# Editing a minibinder against a polyketide cyclase/dehydrase

How does a small protein grip a strand edge beside a helix? This site on a polyketide cyclase/dehydrase from leotiomyceta mixes backbone hydrogen-bonding groups with greasy and charged side chains, and a binder must compensate for the water it displaces from them. All structures and outcomes here are computed, and none comes from a measurement.

Target sequence: MPRVRIELDIAATPKQVRAVILDFPRYPEWHTSFIKSLTPIPPSRSPFDLIPGDKLVAAFDGSTIEPVVLNNTPAEFRWRGSAFLGAFAGEHYFEFRESEKVDGGCLFVHGEDYVGWLTWLFGEGWLGFARASVVAMYEGFSRDVKTRVEGLKRDGGSAS

Starting binder: DDIIVEPDGDYYIVRFVDIGFPVPLVRPPDSSVTAFRQDGKLIIRKYDRRAGLLTELTFPDPR

Each candidate edits the template, meaning the best binder so far.

## Candidate 1: Q38R

Binder Q38, on strand 4, makes no lasting target contact. What does arginine do here?

Prediction: Binding is greatly reduced, and the binder cannot be placed reliably. The contacts do not explain why.

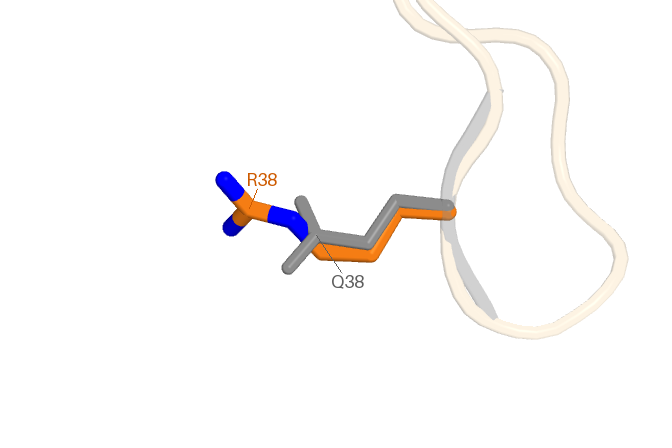
Q38R overlaid on the template's pose, with the old side chain gray and the new orange; target residues, blue in close-ups, are too distant to appear. Here and below, any dashes link polar atoms that lie close in one sampled model; the text counts only contacts that most of the models share.

## Candidate 2: L53F+L57R+F59T

On binder strand 6, L53 grazes target E7 and K101, L57 rests against target V4 and V135, and F59 meets target R131. How do phenylalanine, arginine and threonine compare?

Prediction: Binding is sharply reduced, with no dependable pose. A charge between two valines is a plausible cause, though the edits are not separated.

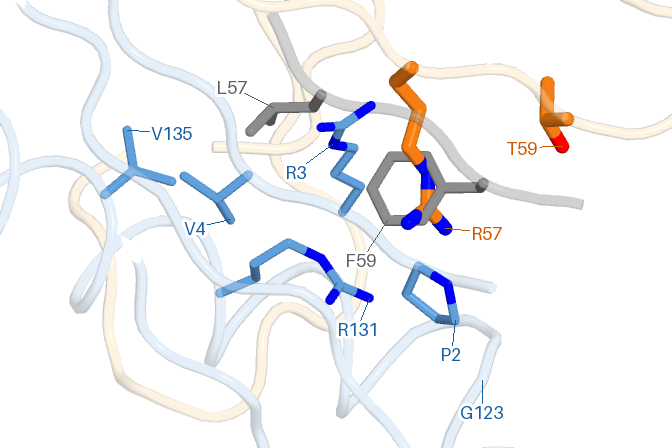
L57R and F59T overlaid on the template's pose, near target V4, R131 and V135.

## Candidate 3: F21K+A51L+L54I

Binder loop residue F21 touches target G125. The backbones of binder A51, in a loop, and L54, on strand 6, hydrogen-bond to target K101 and E7 respectively. What follows from changing all three?

Prediction: Binding is much reduced, and the placement is uncertain. Losing a ring or crowding the backbone bonds could contribute.

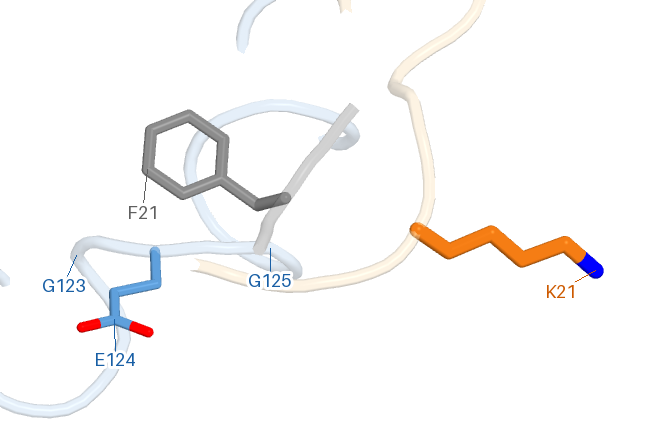
F21K overlaid on the template's pose, near target G123, E124 and G125.

## Candidate 4: L57E

Binder L57 sits against target V4 and V135. What if it becomes glutamate?

Prediction: Binding is greatly reduced, and no clear complex emerges. The valines probably cannot repay the cost of stripping water from a charge.

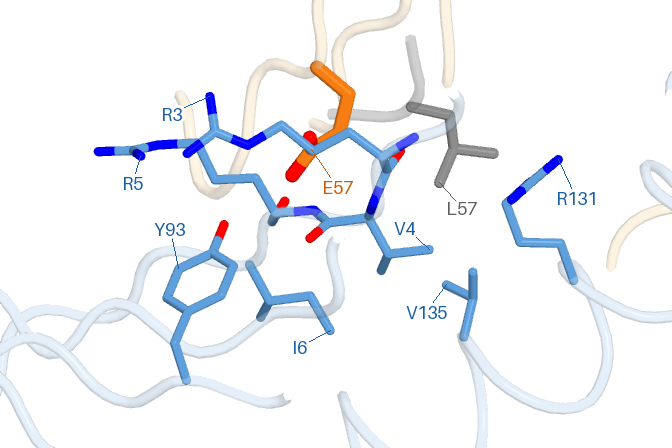
L57E overlaid on the template's pose, near target V4, I6 and V135.

## Candidate 5: V23E

Binder V23, on strand 3, only brushes target G128. How does an acid fare here?

Prediction: A large reduction in binding follows, without a trustworthy pose. So faint a contact explains little, although valine may support the binder's own fold.

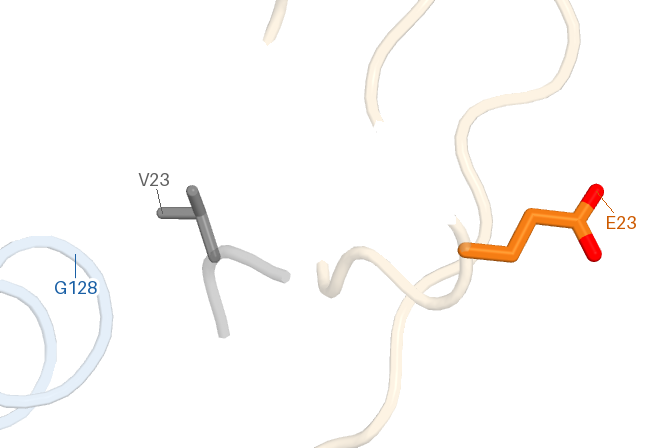
V23E overlaid on the template's pose, beside target G128.

## Candidate 6: T55W

Binder T55, on strand 6, touches target I6 and hydrogen-bonds to target E139. What does tryptophan bring?

Prediction: Binding is strongly reduced, leaving the pose unresolved. The large ring may fit poorly, and it lacks threonine's hydroxyl.

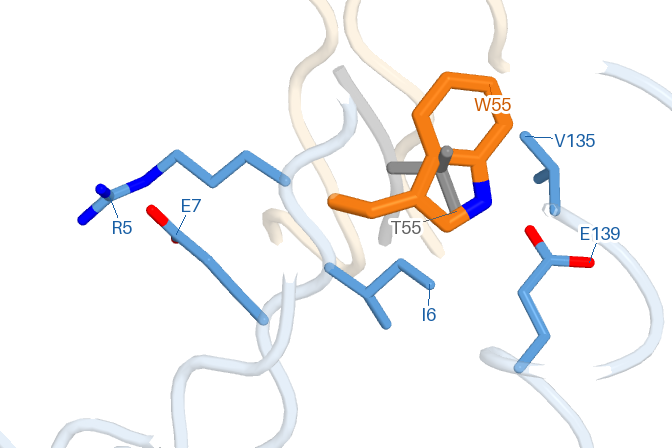
T55W overlaid on the template's pose, near target I6, V135 and E139.

## Candidate 7: L53K+E56Y+F59L

Binder L53 skims target E7 and K101, binder E56 pairs backbones with target R5, and binder F59 leans on target R131. What happens with these strand 6 edits?

Prediction: Binding is heavily reduced, with no reliable placement. Removing the acid at 56 or the ring at 59 might matter, but neither is isolated here.

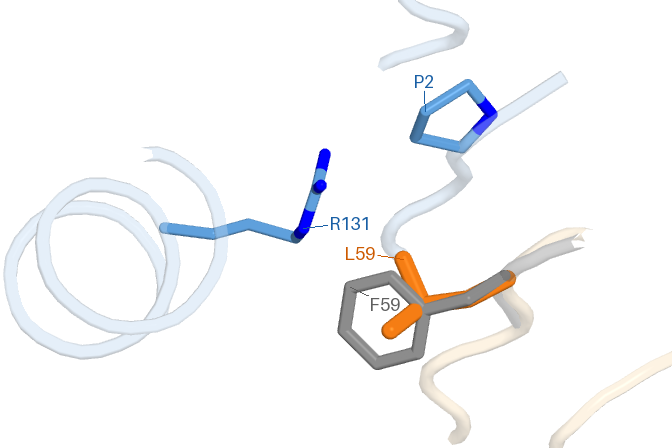
F59L overlaid on the template's pose, near target P2 and R131.

## Candidate 8: E56Q

Binder E56 bonds to target R5 through its backbone. Does a neutral side chain of similar size make a difference?

Prediction: Binding is greatly reduced, and the pose is uncertain. Backbone pairing alone cannot explain this; the negative charge may help attract nearby target arginines.

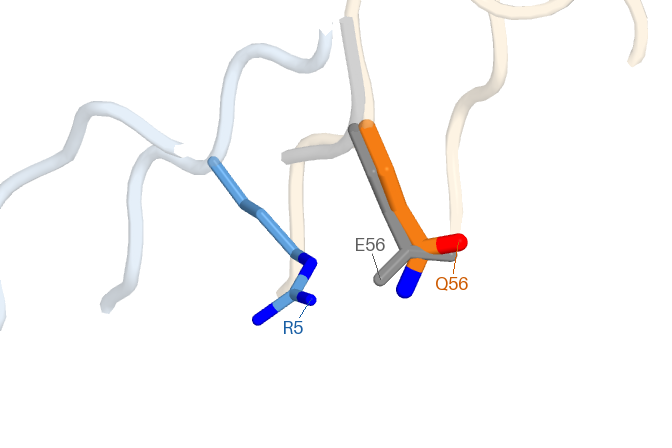
E56Q overlaid on the template's pose, beside target R5.

## Candidate 9: L53K+T58D+P60M

The template is still the starting binder. Along its strand 6, L53 grazes target E7 and K101, T58 pairs backbones with target R3, and P60 touches target M1 and P2. How does this trio fare?

Prediction: Binding is greatly improved, and this candidate becomes the template. Binder K53 lies against target I6, L8 and E139, binder D58 keeps its backbone bond, and binder M60 reaches target W120. Binder D58 and E56 both gain salt bridges to target R3, while binder A51 loses its bond to target K101. Replacing rigid proline may let the strand settle better, though this comparison cannot assign credit.

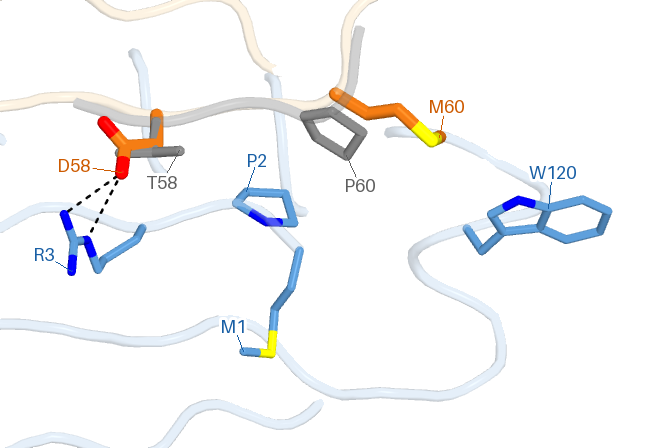
P60M and T58D with target M1, P2, R3 and W120.

## Candidate 10: D58T

Binder D58 lies against target R3, sharing a backbone bond and a salt bridge. What does restoring threonine do?

Prediction: Binding is improved, and the edit is carried forward. Binder T58 keeps the backbone bond and close contact, although both salt bridges to target R3 vanish and binder K53 now sits near target R143. Threonine's preference for strands may outweigh the lost charge pairs.

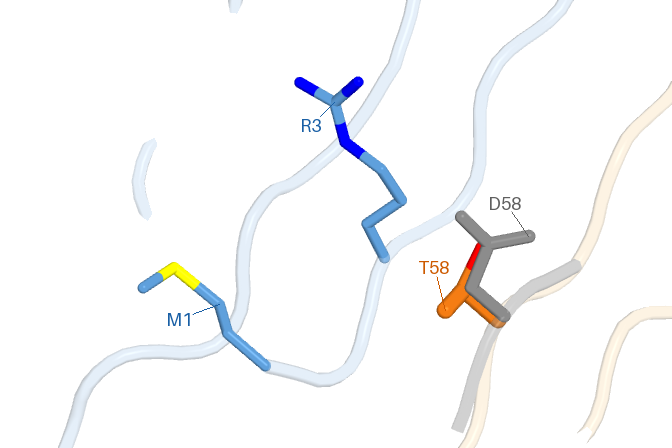
D58T with target M1 and R3.

## Candidate 11: K53L

Binder K53 contacts target I6, L8 and E139, close to the positive target R143. How does leucine compare?

Prediction: Improved binding makes this the new template. Leucine keeps the three partners, probably suiting the greasy pair while removing repulsion from target R143. Binder Y11 and P24 shift from target A132 to F129, with P24 also meeting target G128.

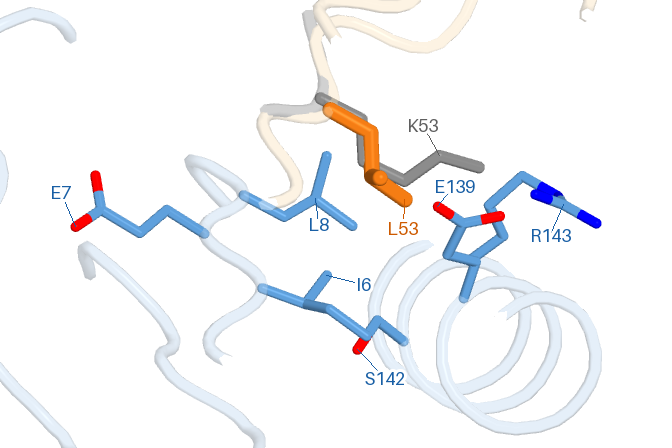
K53L with target I6, L8, E139 and R143.

## Candidate 12: L57E

In this template, binder L57 still touches target V4 and V135. What does glutamate do in the new setting?

Prediction: Binding is again greatly reduced, with no credible pose. The same result in two templates suggests that this spot needs a nonpolar side chain.

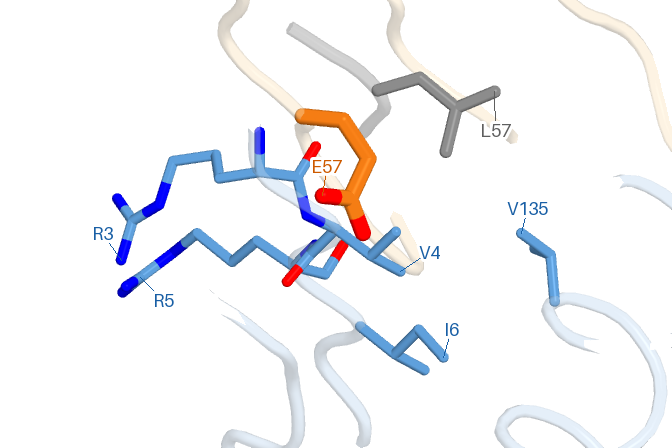
L57E overlaid on the template's pose, near target V4, I6 and V135.

## Candidate 13: A51V+L54P+L57A

Binder A51 now touches target R143, binder L54 lies against and pairs backbones with target E7, and binder L57 meets target V4 and V135. What comes of three nonpolar replacements?

Prediction: Binding is severely reduced, and the binder has no settled position. Proline lacks the amide hydrogen used in strand pairing, and alanine may leave a cavity; either could contribute.

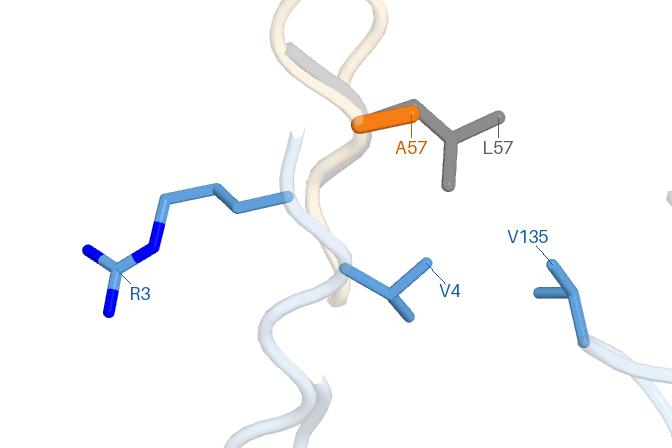
L57A overlaid on the template's pose, near target R3, V4 and V135.

## Candidate 14: F21K+P24V+L54K

Binder F21 contacts target E124, binder P24 on strand 3 meets target G128 and F129, and binder L54 pairs with target E7. What do two lysines and a valine change?

Prediction: Binding is essentially unchanged, so the template stays. Binder K21 touches target L127, binder V24 meets target A132, and binder Y11 leaves target F129. Binder K54 approaches the like charge of target K101 but keeps its backbone bond, which may explain the tolerance.

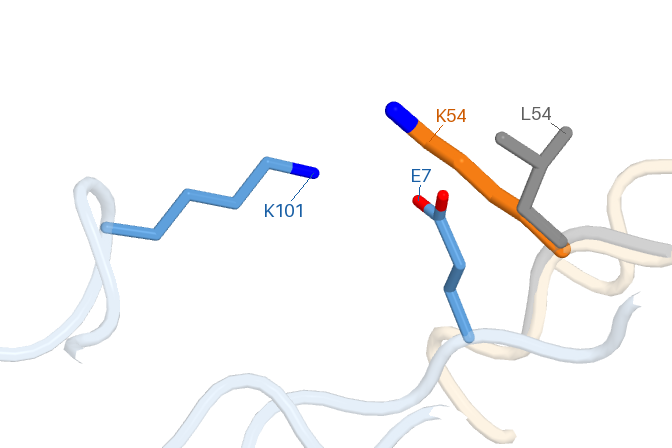
L54K with target E7 and K101.

## Candidate 15: P24V+L53Y+E56S

Binder P24 touches target G128 and F129, binder L53 contacts target I6, L8 and E139, and binder E56 pairs with target R5. How do valine, tyrosine and serine fare?

Prediction: Binding is reduced. Binder Y53 and S56 keep those partners, while binder V24 moves to target A132 and binder Y11 loses target F129. The same shifts were tolerated in candidate 14, so the bulkier ring or missing acid seems the likelier cause.

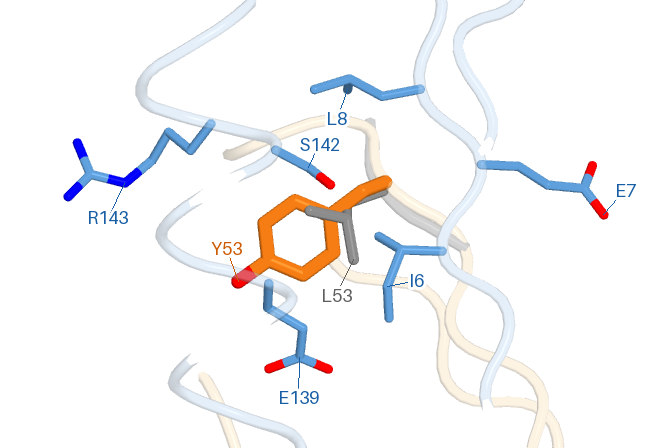
L53Y with target I6, L8, E139 and R143.

## Candidate 16: P24V+K46R+T58E

Binder P24 rests on target G128 and F129, binder K46 on strand 5 forms a salt bridge with target E139, and binder T58 pairs with target R3. What does this combination do?

Prediction: The result is reduced binding. Binder R46 keeps its salt bridge and binder E58 adds one to target R3. However, binder V24 retains only target G128, and binder Y11 and F59 lose target F129 and R131 respectively. The lost helix contacts may outweigh the added charge pair.

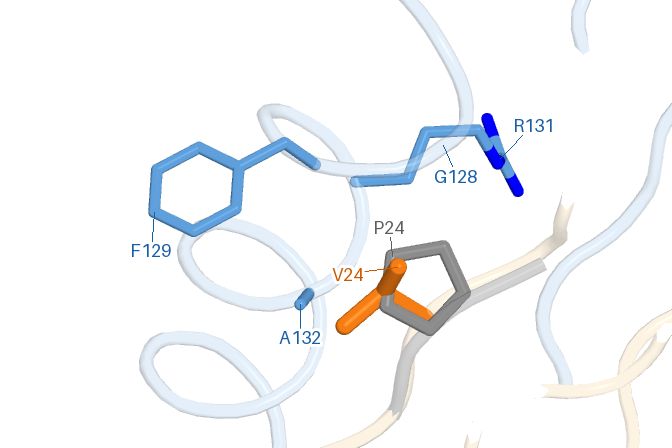
P24V with target G128, F129, R131 and A132.

## The resulting design

Candidate 11 is the best overall: DDIIVEPDGDYYIVRFVDIGFPVPLVRPPDSSVTAFRQDGKLIIRKYDRRAGLLTELTFMDPR

Its predicted binding is greatly improved over the start. Since positions 53 and 58 revert, P60M is the only difference and earns the credit. Binder M60 touches target M1 in this model, so the earlier contact with target W120 seems unnecessary for the gain.

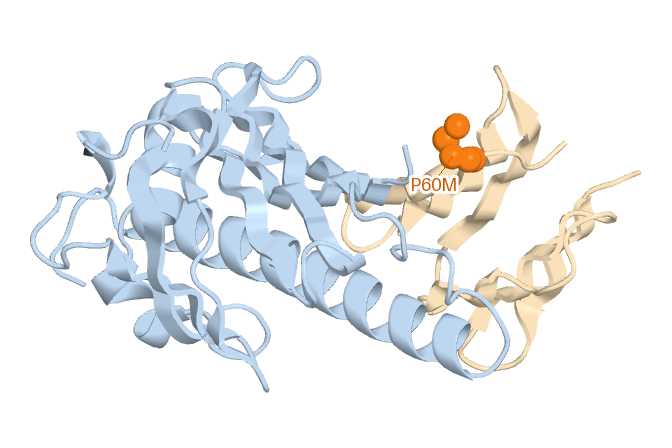
The whole final complex, with the target pale blue, the binder pale orange and the P60M side chain as orange spheres.

## What this target wants

The predictions favor a binder strand whose positions 54, 56 and 58 pair backbones with target E7, R5 and R3. Along it, they favor leucines at 53 and 57 for the greasy patches, a small hydrogen-bonding threonine at 55, glutamate at 56, threonine at 58 and methionine over proline at 60. Binder F59, Y11, P24 and V26 cover the target helix, and binder K46 pairs with target E139, though none of these is tested alone.

The clearest things to avoid in the binder are charge at 57, a bulky ring at 55, neutralizing 56 and, less certainly, proline at 54. Extra salt bridges do not ensure better predicted binding, and binder V23 and Q38 show that positions with little or no target contact can still be costly to edit.